How does a small protein grip a surface where greasy side chains lie among charged ones? The site on this target, an S23 ribosomal protein from Veillonellaceae, mixes methionine, isoleucine and leucine with arginine, lysine and acidic residues. A binder has to cover the nonpolar parts while leaving the charges with water or a suitable partner. All effects on binding described here, like the structures, come from a prediction model and were not measured in a laboratory.

Target sequence: MNYRRMIVWQKAMQLIDMTYDVVWRLPSEELYALSSQMRRAVVSIASNIAEGTGRGTDKDLRHFMTIARGSATELETQFLICLRLHYMTAEEIRPCMLLLDEIRRMLTILSIRGKA

Starting design, a 75-residue minibinder: NEDFEQYFALFKPEDAEEVRKIAKKMPKDELQKYMKRFEKLADAFLENIDDPEKYEEIQKKMDDVVEEIKAKKNQ

In silico complex, binder last:
């Protein structure tokens, strides 16, 4: 399967756009802290999806989907930190949180039942 | 049930604990019926992994199953 055609990869790429659009708004002291961590986490989601499809076995596919799901959970927490610290409002994080939920559900299916 | 626990991750986080409580009280054969419905939807997703319209349809059907389970709380 071409990972570029997968809905989960396309939505992960969309989430990259959305995350980069909001994290530069964080205070400058977060540039190399929370902002950097969030950029790393969102890129990791898409990267691990692609790597899972490139490995050629069901086991490796499922393994990398599990890693990608972990990165999705990390990013979710980081958005909740932004809310807690008043860097963003609930309305500002909601589109990313909804898309993360879609991605997490797809990665769950792929991690349990996915086939290369 | 460990097998059913894997599928709780398909639920929205806010629904997962409520659904877990309801499922715990549910007869085993009724729980198996819901588990099979989720498995069929998961397989449908995997067969249509590049189809946005099918993805949206499947996502809605999963949400409908969750709402049906939540409605059991009042029975």
């Amino acid at each position: 399967m071409n990972y570029r055609r997968m809905i989960v990869w396309q939505k992960a790429m969309q989430l990259i756009d959305m995350t980069y659009d909001v994290v530069w708004r964080l205070p400058s002291e977060e540039l190399y802290a929370l902002s950097s961590q969030m950029r790393r986490a969102v890129v990791s989601i898409a990267s691990n999806i692609a790597e899972g499809t490139g490995r050629g076995t069901d086991k490796d596919l499922r393994h990398f989907m599990t890693i990608a799901r972990g990165s999705a959970t990390e990013l979710e927490t980081q958005f909740l930190i932004c809310l807690r610290l008043h860097y963003m409002t609930a309305e500002e994080i909601r589109p990313c949180m909804l898309l993360l939920d879609e991605i997490r559900r797809m990665l769950t299916i792929l991690s349990i039942r996915g086939k290369a | 049930n460990e097998d059913f626990e894997q599928y709780f991750a398909l639920f929205k986080p806010e629904d997962a604990e409520e659904v877990r409580k309801i499922a715990k009280k549910m007869p085993k054969d009724e729980l198996q019926k819901y588990m099979k419905r989720f498995e069929k939807l998961a397989d449908a997703f995997l067969e249509n992994i590049d189809d946005p319209e099918k993805y949206e349809e499947i996502q809605k059907k999963m949400d409908d199953v969750v709402e049906e389970i939540k409605a059991k709380k009042n029975q």

Each round makes replacements in the binder and is compared with the working design, the best one so far.

## Round 1: D43Y+I49S

The binder's D43 forms a salt bridge with target R113, and its loop residue I49 rests against target M1, M6 and L110. What does D43Y+I49S do?

The pair is computed to be strongly unfavorable and is dropped. Y43 only grazes target G114, S49 keeps target M6 and a backbone hydrogen bond to target I7, and the binder shifts. Losing both a charge pair and nonpolar cover probably hurts, though the blame cannot be divided.

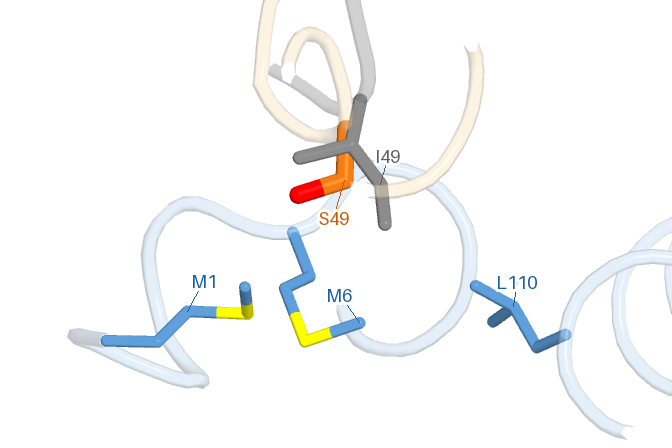
Binder I49S near target M1, M6 and L110, with the old side chain gray, the new one orange and target residues blue. The close-ups each come from a single predicted structure, whose polar contacts are dashed; the text follows the consensus of the predictions, so the two can differ.

## Round 2: Q59F

In the binder's fourth helix, Q59 hardly reaches target R105. How does Q59F fare?

It is computed to be favorable and joins the working design. F59 lies against target R105, M106 and I109. The ring likely covers nonpolar surface, including the arginine's hydrocarbon stem, that polar glutamine left exposed.

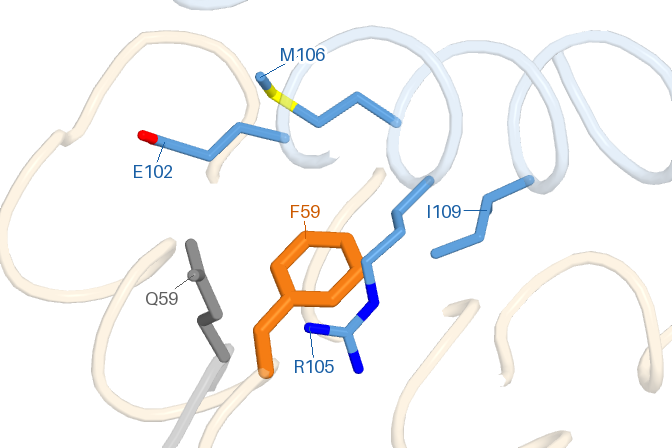
Binder Q59F with target E102, R105, M106 and I109.

## Round 3: Y7L+D63L

Binder Y7 touches target I112 and hydrogen-bonds to target R113, while binder D63 pairs with target R105. What follows from Y7L+D63L?

The computed effect is neutral, so neither is kept. L7 meets target T108, I109, I112 and R113, and L63 leans on target R105. Added nonpolar contact may offset the lost polar bonds.

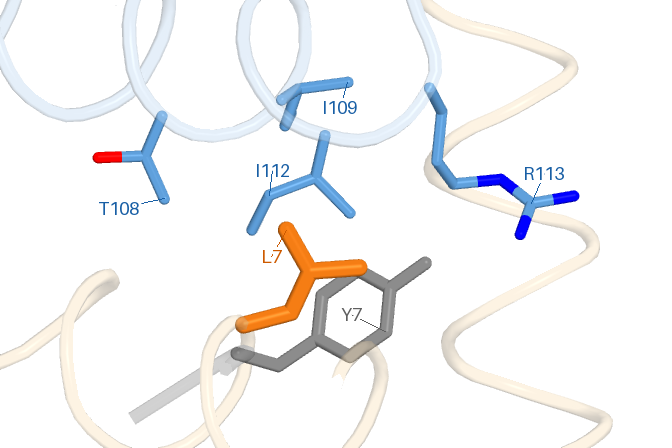
Binder Y7L with target T108, I109, I112 and R113.

## Round 4: P13S+I49L

P13, in the binder's second helix, has no lasting target contact, and binder I49 now sits against target M6 and L110. What about P13S+I49L?

Together they are computed to be favorable, and both carry forward. S13 hydrogen-bonds to target D101 through its backbone and side chain, using donors that proline lacks. L49 touches target M1 and L110 and retains the backbone bond to target I7. Either replacement could account for the gain.

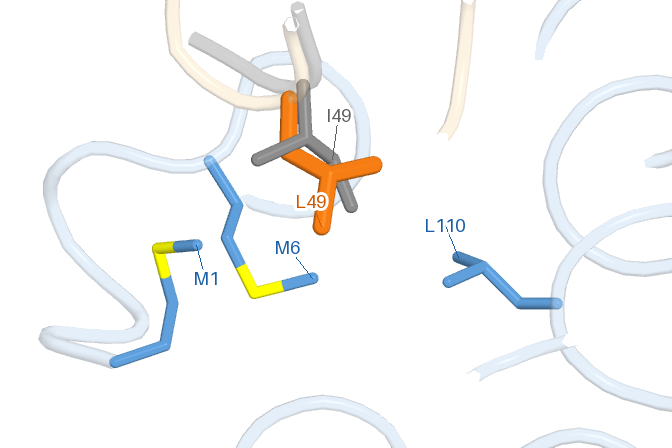
Binder I49L with target M1, M6 and L110.

## Round 5: F45Y

F45, in the binder's third helix, covers target M106, I109 and L110. What does the hydroxyl added by F45Y do?

It is computed to make little difference, and F45 stays. Tyrosine covers the same residues, which suggests that the shared ring does the work.

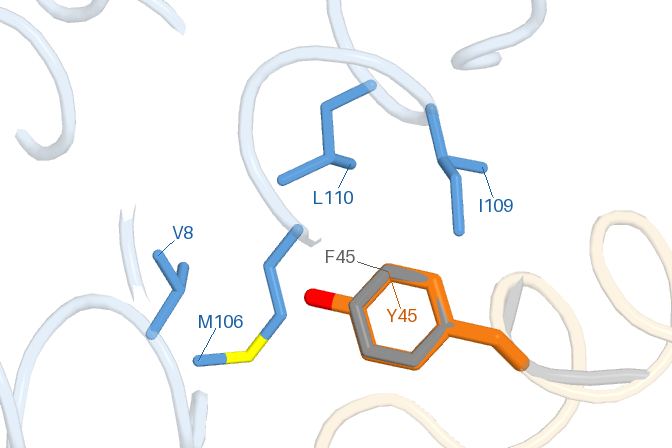
Binder F45Y with target V8, M106, I109 and L110.

## Round 6: L49V

Binder L49 contacts target M1 and L110. How does the shorter side chain of L49V compare?

The two are computed to be about equal, and leucine remains. V49 touches target M6 instead and preserves the backbone bond to target I7. This loop position seems to accept nonpolar side chains of different shapes.

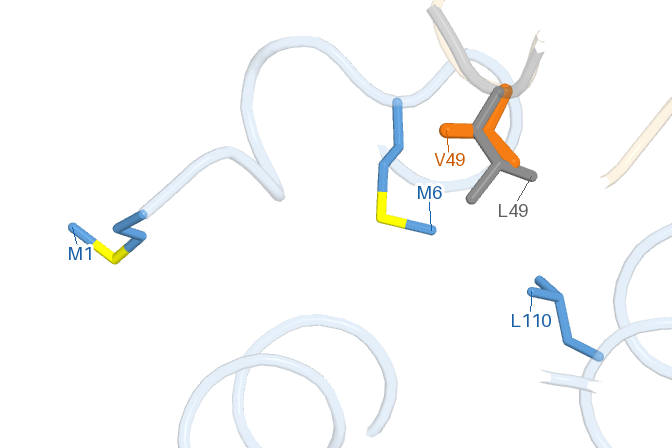
Binder L49V with target M1, M6 and L110.

## Round 7: Y7P

Y7, in the binder's first helix, rests on target R113 and hydrogen-bonds to it. What happens with Y7P?

The replacement is computed to be neutral and is set aside. P7 makes no persistent target contact, so the tyrosine's bond appears dispensable, in keeping with round 3.

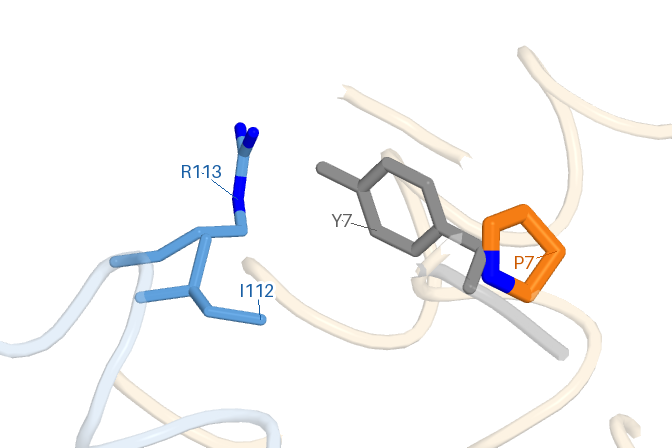
Binder Y7P with target I112 and R113.

## Round 8: Q6S

The binder's neighboring Q6 lies against target I112. Does Q6S alter the prediction?

No appreciable change is computed, and Q6 stays. Serine only brushes target T108 and I112, implying that the glutamine's contact contributes little.

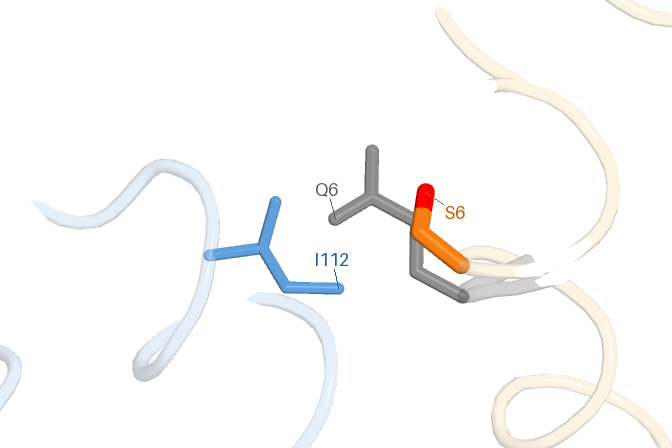
Binder Q6S with target I112.

## Round 9: E39Y+P52F

Binder E39 grazes target R113, and binder P52 sits against target I7. What comes of introducing aromatic rings with E39Y+P52F?

The pair is computed to be neutral and is not adopted. Y39 still scarcely reaches target R113, and F52 meets target I7 as proline did. The extra bulk apparently finds little more to cover.

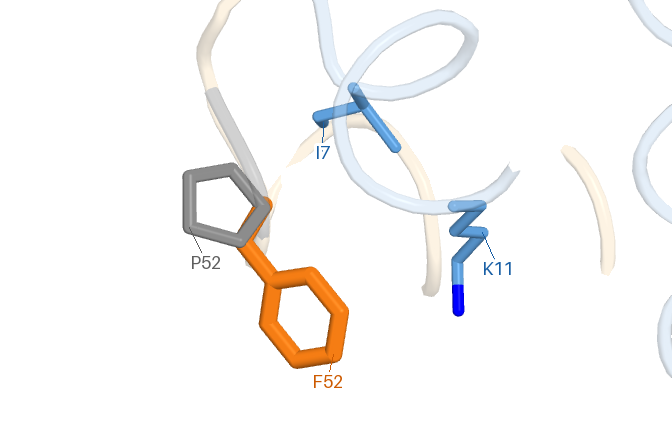
Binder P52F with target I7 and K11.

## Round 10: L46I

From the binder's third helix, L46 touches target I109, L110, R113 and G114. What is the effect of moving its branch point with L46I?

Computed binding holds level, and L46 is retained. Isoleucine loses target G114 but keeps the rest, so either isomer seems adequate here.

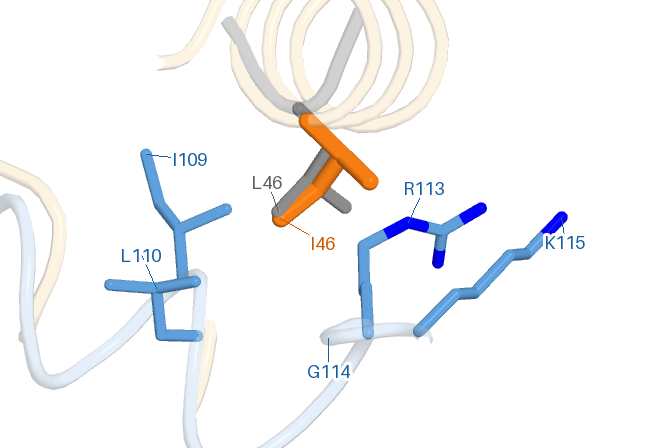
Binder L46I with target I109, L110, R113, G114 and K115.

## Round 11: F45S

The ring of binder F45 still spans target M106, I109 and L110. How does F45S turn out?

This replacement is computed to be unfavorable and is discarded. S45 just skims target I109, and binder Y55 loses its contact with target K11 and its hydrogen bond to target E102. Since tyrosine was tolerated, the likely cause is the missing bulk over this greasy patch.

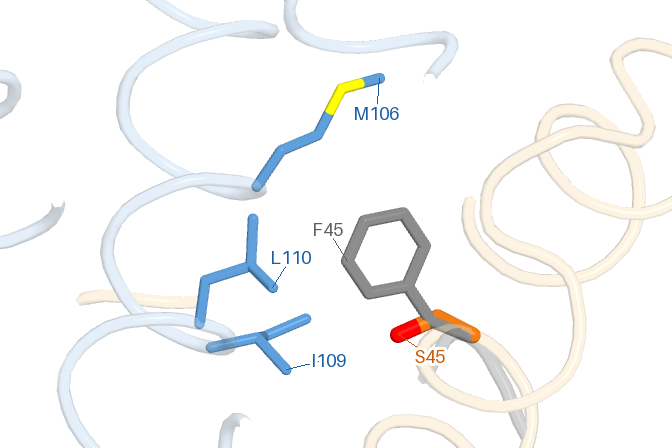
Binder F45S with target M106, I109 and L110.

## Round 12: K12A

The binder's loop residue K12 lightly touches target D101, R104 and R105. What does trimming it with K12A do?

The outcome is computed to be neutral, and K12 stays. A12 has no stable target contact, and binder S13 loses its hydrogen bonds to target D101. That cautions against crediting those bonds with the gain in round 4.

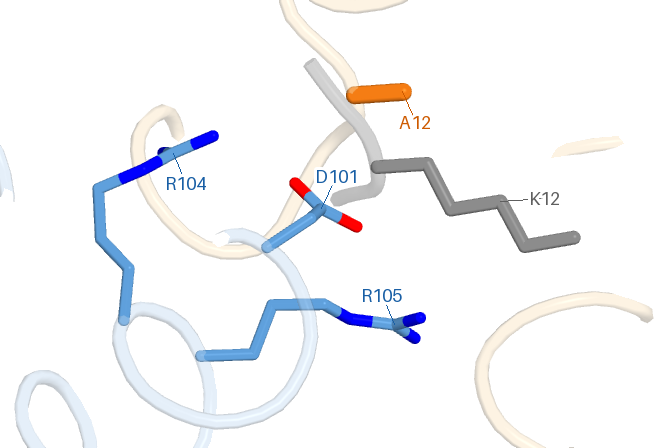
Binder K12A with target D101, R104 and R105.

## Round 13: F11I

In the same binder loop, F11 hydrogen-bonds to target R104 through its backbone. What does F11I bring?

The change is computed to be favorable, and I11 enters the working design. The backbone bond persists, and binder E39 gains a salt bridge to target R113. Isoleucine may let the binder settle differently, but its own contacts do not explain the result.

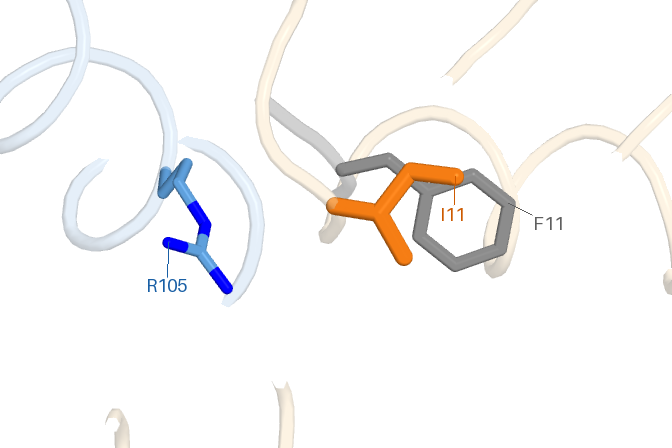
Binder F11I with target R105.

## Round 14: D50E

Binder D50, in a loop, touches target M1 and forms a salt bridge with target R5. What if D50E lengthens the acid?

The computed result is essentially unchanged, so D50 remains. E50 lies along target R5 without the salt bridge or the contact with target M1, suggesting that neither is critical.

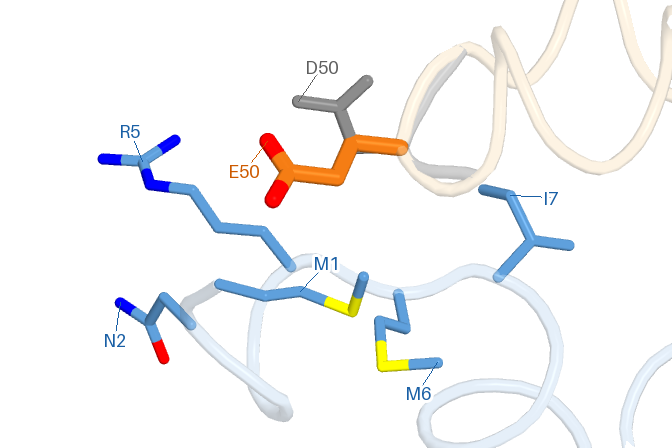
Binder D50E with target M1, N2, R5, M6 and I7.

## Round 15: F59L

Binder F59 now rests on target R105 and M106. How does the aliphatic alternative, F59L, compare?

It is computed to be on a par, and F59 is kept. L59 touches target E102 instead, while binder E56 gains a salt bridge to target K11 but also nears the like-charged target E102. A ring seems optional, though other contacts may be compensating.

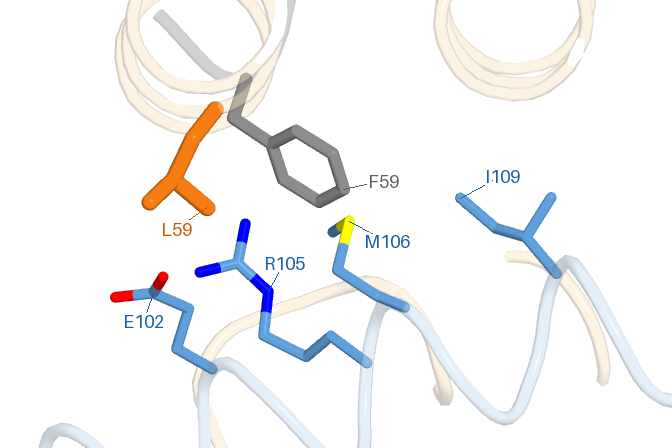
Binder F59L with target E102, R105, M106 and I109.

## Round 16: S13D

Binder S13 hydrogen-bonds to target D101, close to target R104. What results from placing a charge here with S13D?

Aspartate is computed to be unfavorable, and serine stays. D13 forms a salt bridge with target R104, but gives up the hydrogen bonds and sits near the acidic target E76 and D101. Because round 12 lost those bonds without penalty, repulsion is the likelier cause.

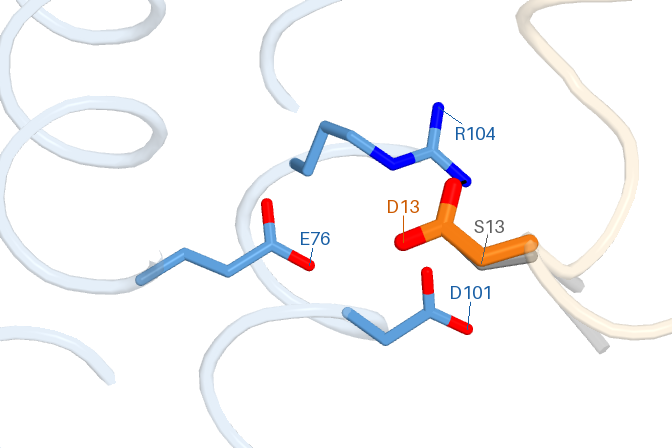
Binder S13D with target E76, D101 and R104.

## Round 17: Q6L+F45Y

Binder Q6 contacts target I112, and binder F45 covers target M106, I109 and L110. What does the combination Q6L+F45Y do?

Its computed effect is negligible, and neither replacement is taken up. Both new residues keep their predecessors' partners. With F45Y already neutral alone, a greasier position 6 appears to add little.

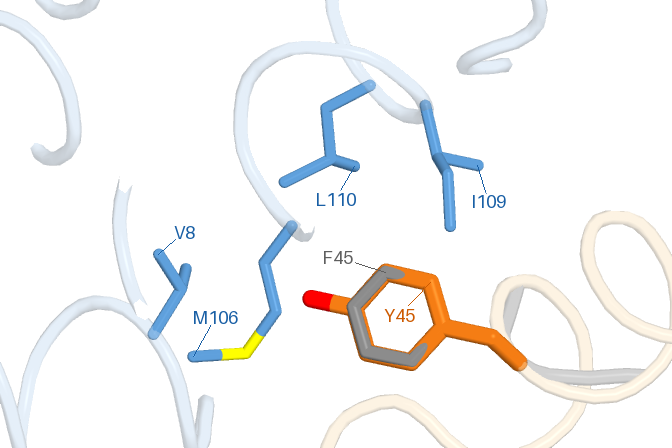
Binder F45Y with target V8, M106, I109 and L110.

## Round 18: L49E

Binder L49 lies against target M1 and L110, with its backbone bonded to target I7. How does L49E fare?

It is computed to be unfavorable, so leucine is retained. E49 keeps the backbone bond but loses the nonpolar contacts, and binder D50 parts from target M1. A carboxylate probably suits this greasy spot poorly, consistent with valine being tolerated and serine appearing in an unfavorable pair.

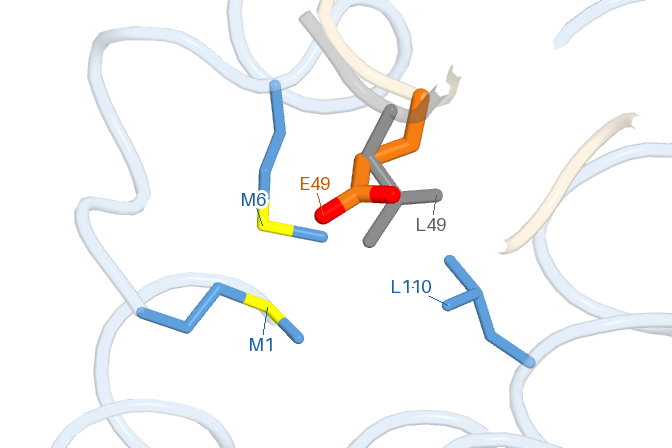
Binder L49E with target M1, M6 and L110.

## What does this target want?

The best design overall carries F11I+P13S+I49L+Q59F. It is computed to be far more favorable than the start, with a confidently predicted interface.

Final design: NEDFEQYFALIKSEDAEEVRKIAKKMPKDELQKYMKRFEKLADAFLENLDDPEKYEEIFKKMDDVVEEIKAKKNQ

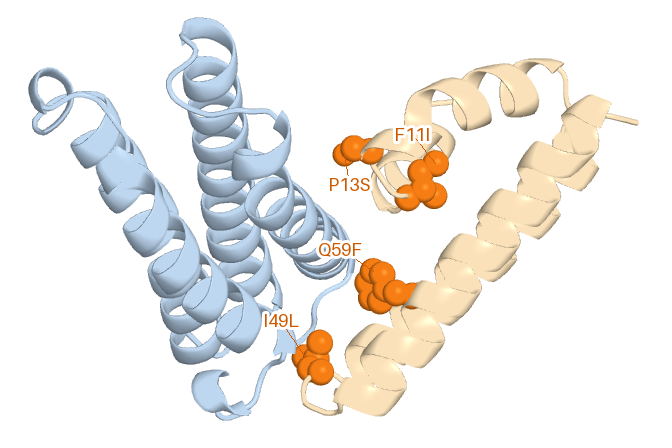
The final complex, with the target pale blue, the binder pale orange and side chains that differ from the start as orange spheres.

The predictions favor nonpolar cover over target M106, I109 and L110. That means phenylalanine or tyrosine at binder position 45, leucine or isoleucine at 46, and phenylalanine or leucine nearby at 59. At binder position 49, they favor an aliphatic side chain facing target M1, M6 or L110, with the backbone bonded to target I7. Isoleucine is preferred to phenylalanine at binder position 11, for unclear reasons.

Around this core, the modelled binder places an uncharged serine at 13 beside target D101, and acids opposite the target's arginines: E39 and D43 at R113, D50 at R5, and D63 at R105. Those at 50 and 63 seem replaceable, while D43 was changed only in a strongly unfavorable pair. Binder positions 6, 7 and 12 look permissive.

The predictions argue against shrinking binder position 45 to serine, putting an acid in the greasy site at 49, or adding one at 13, where a new salt bridge comes with like-charged neighbors.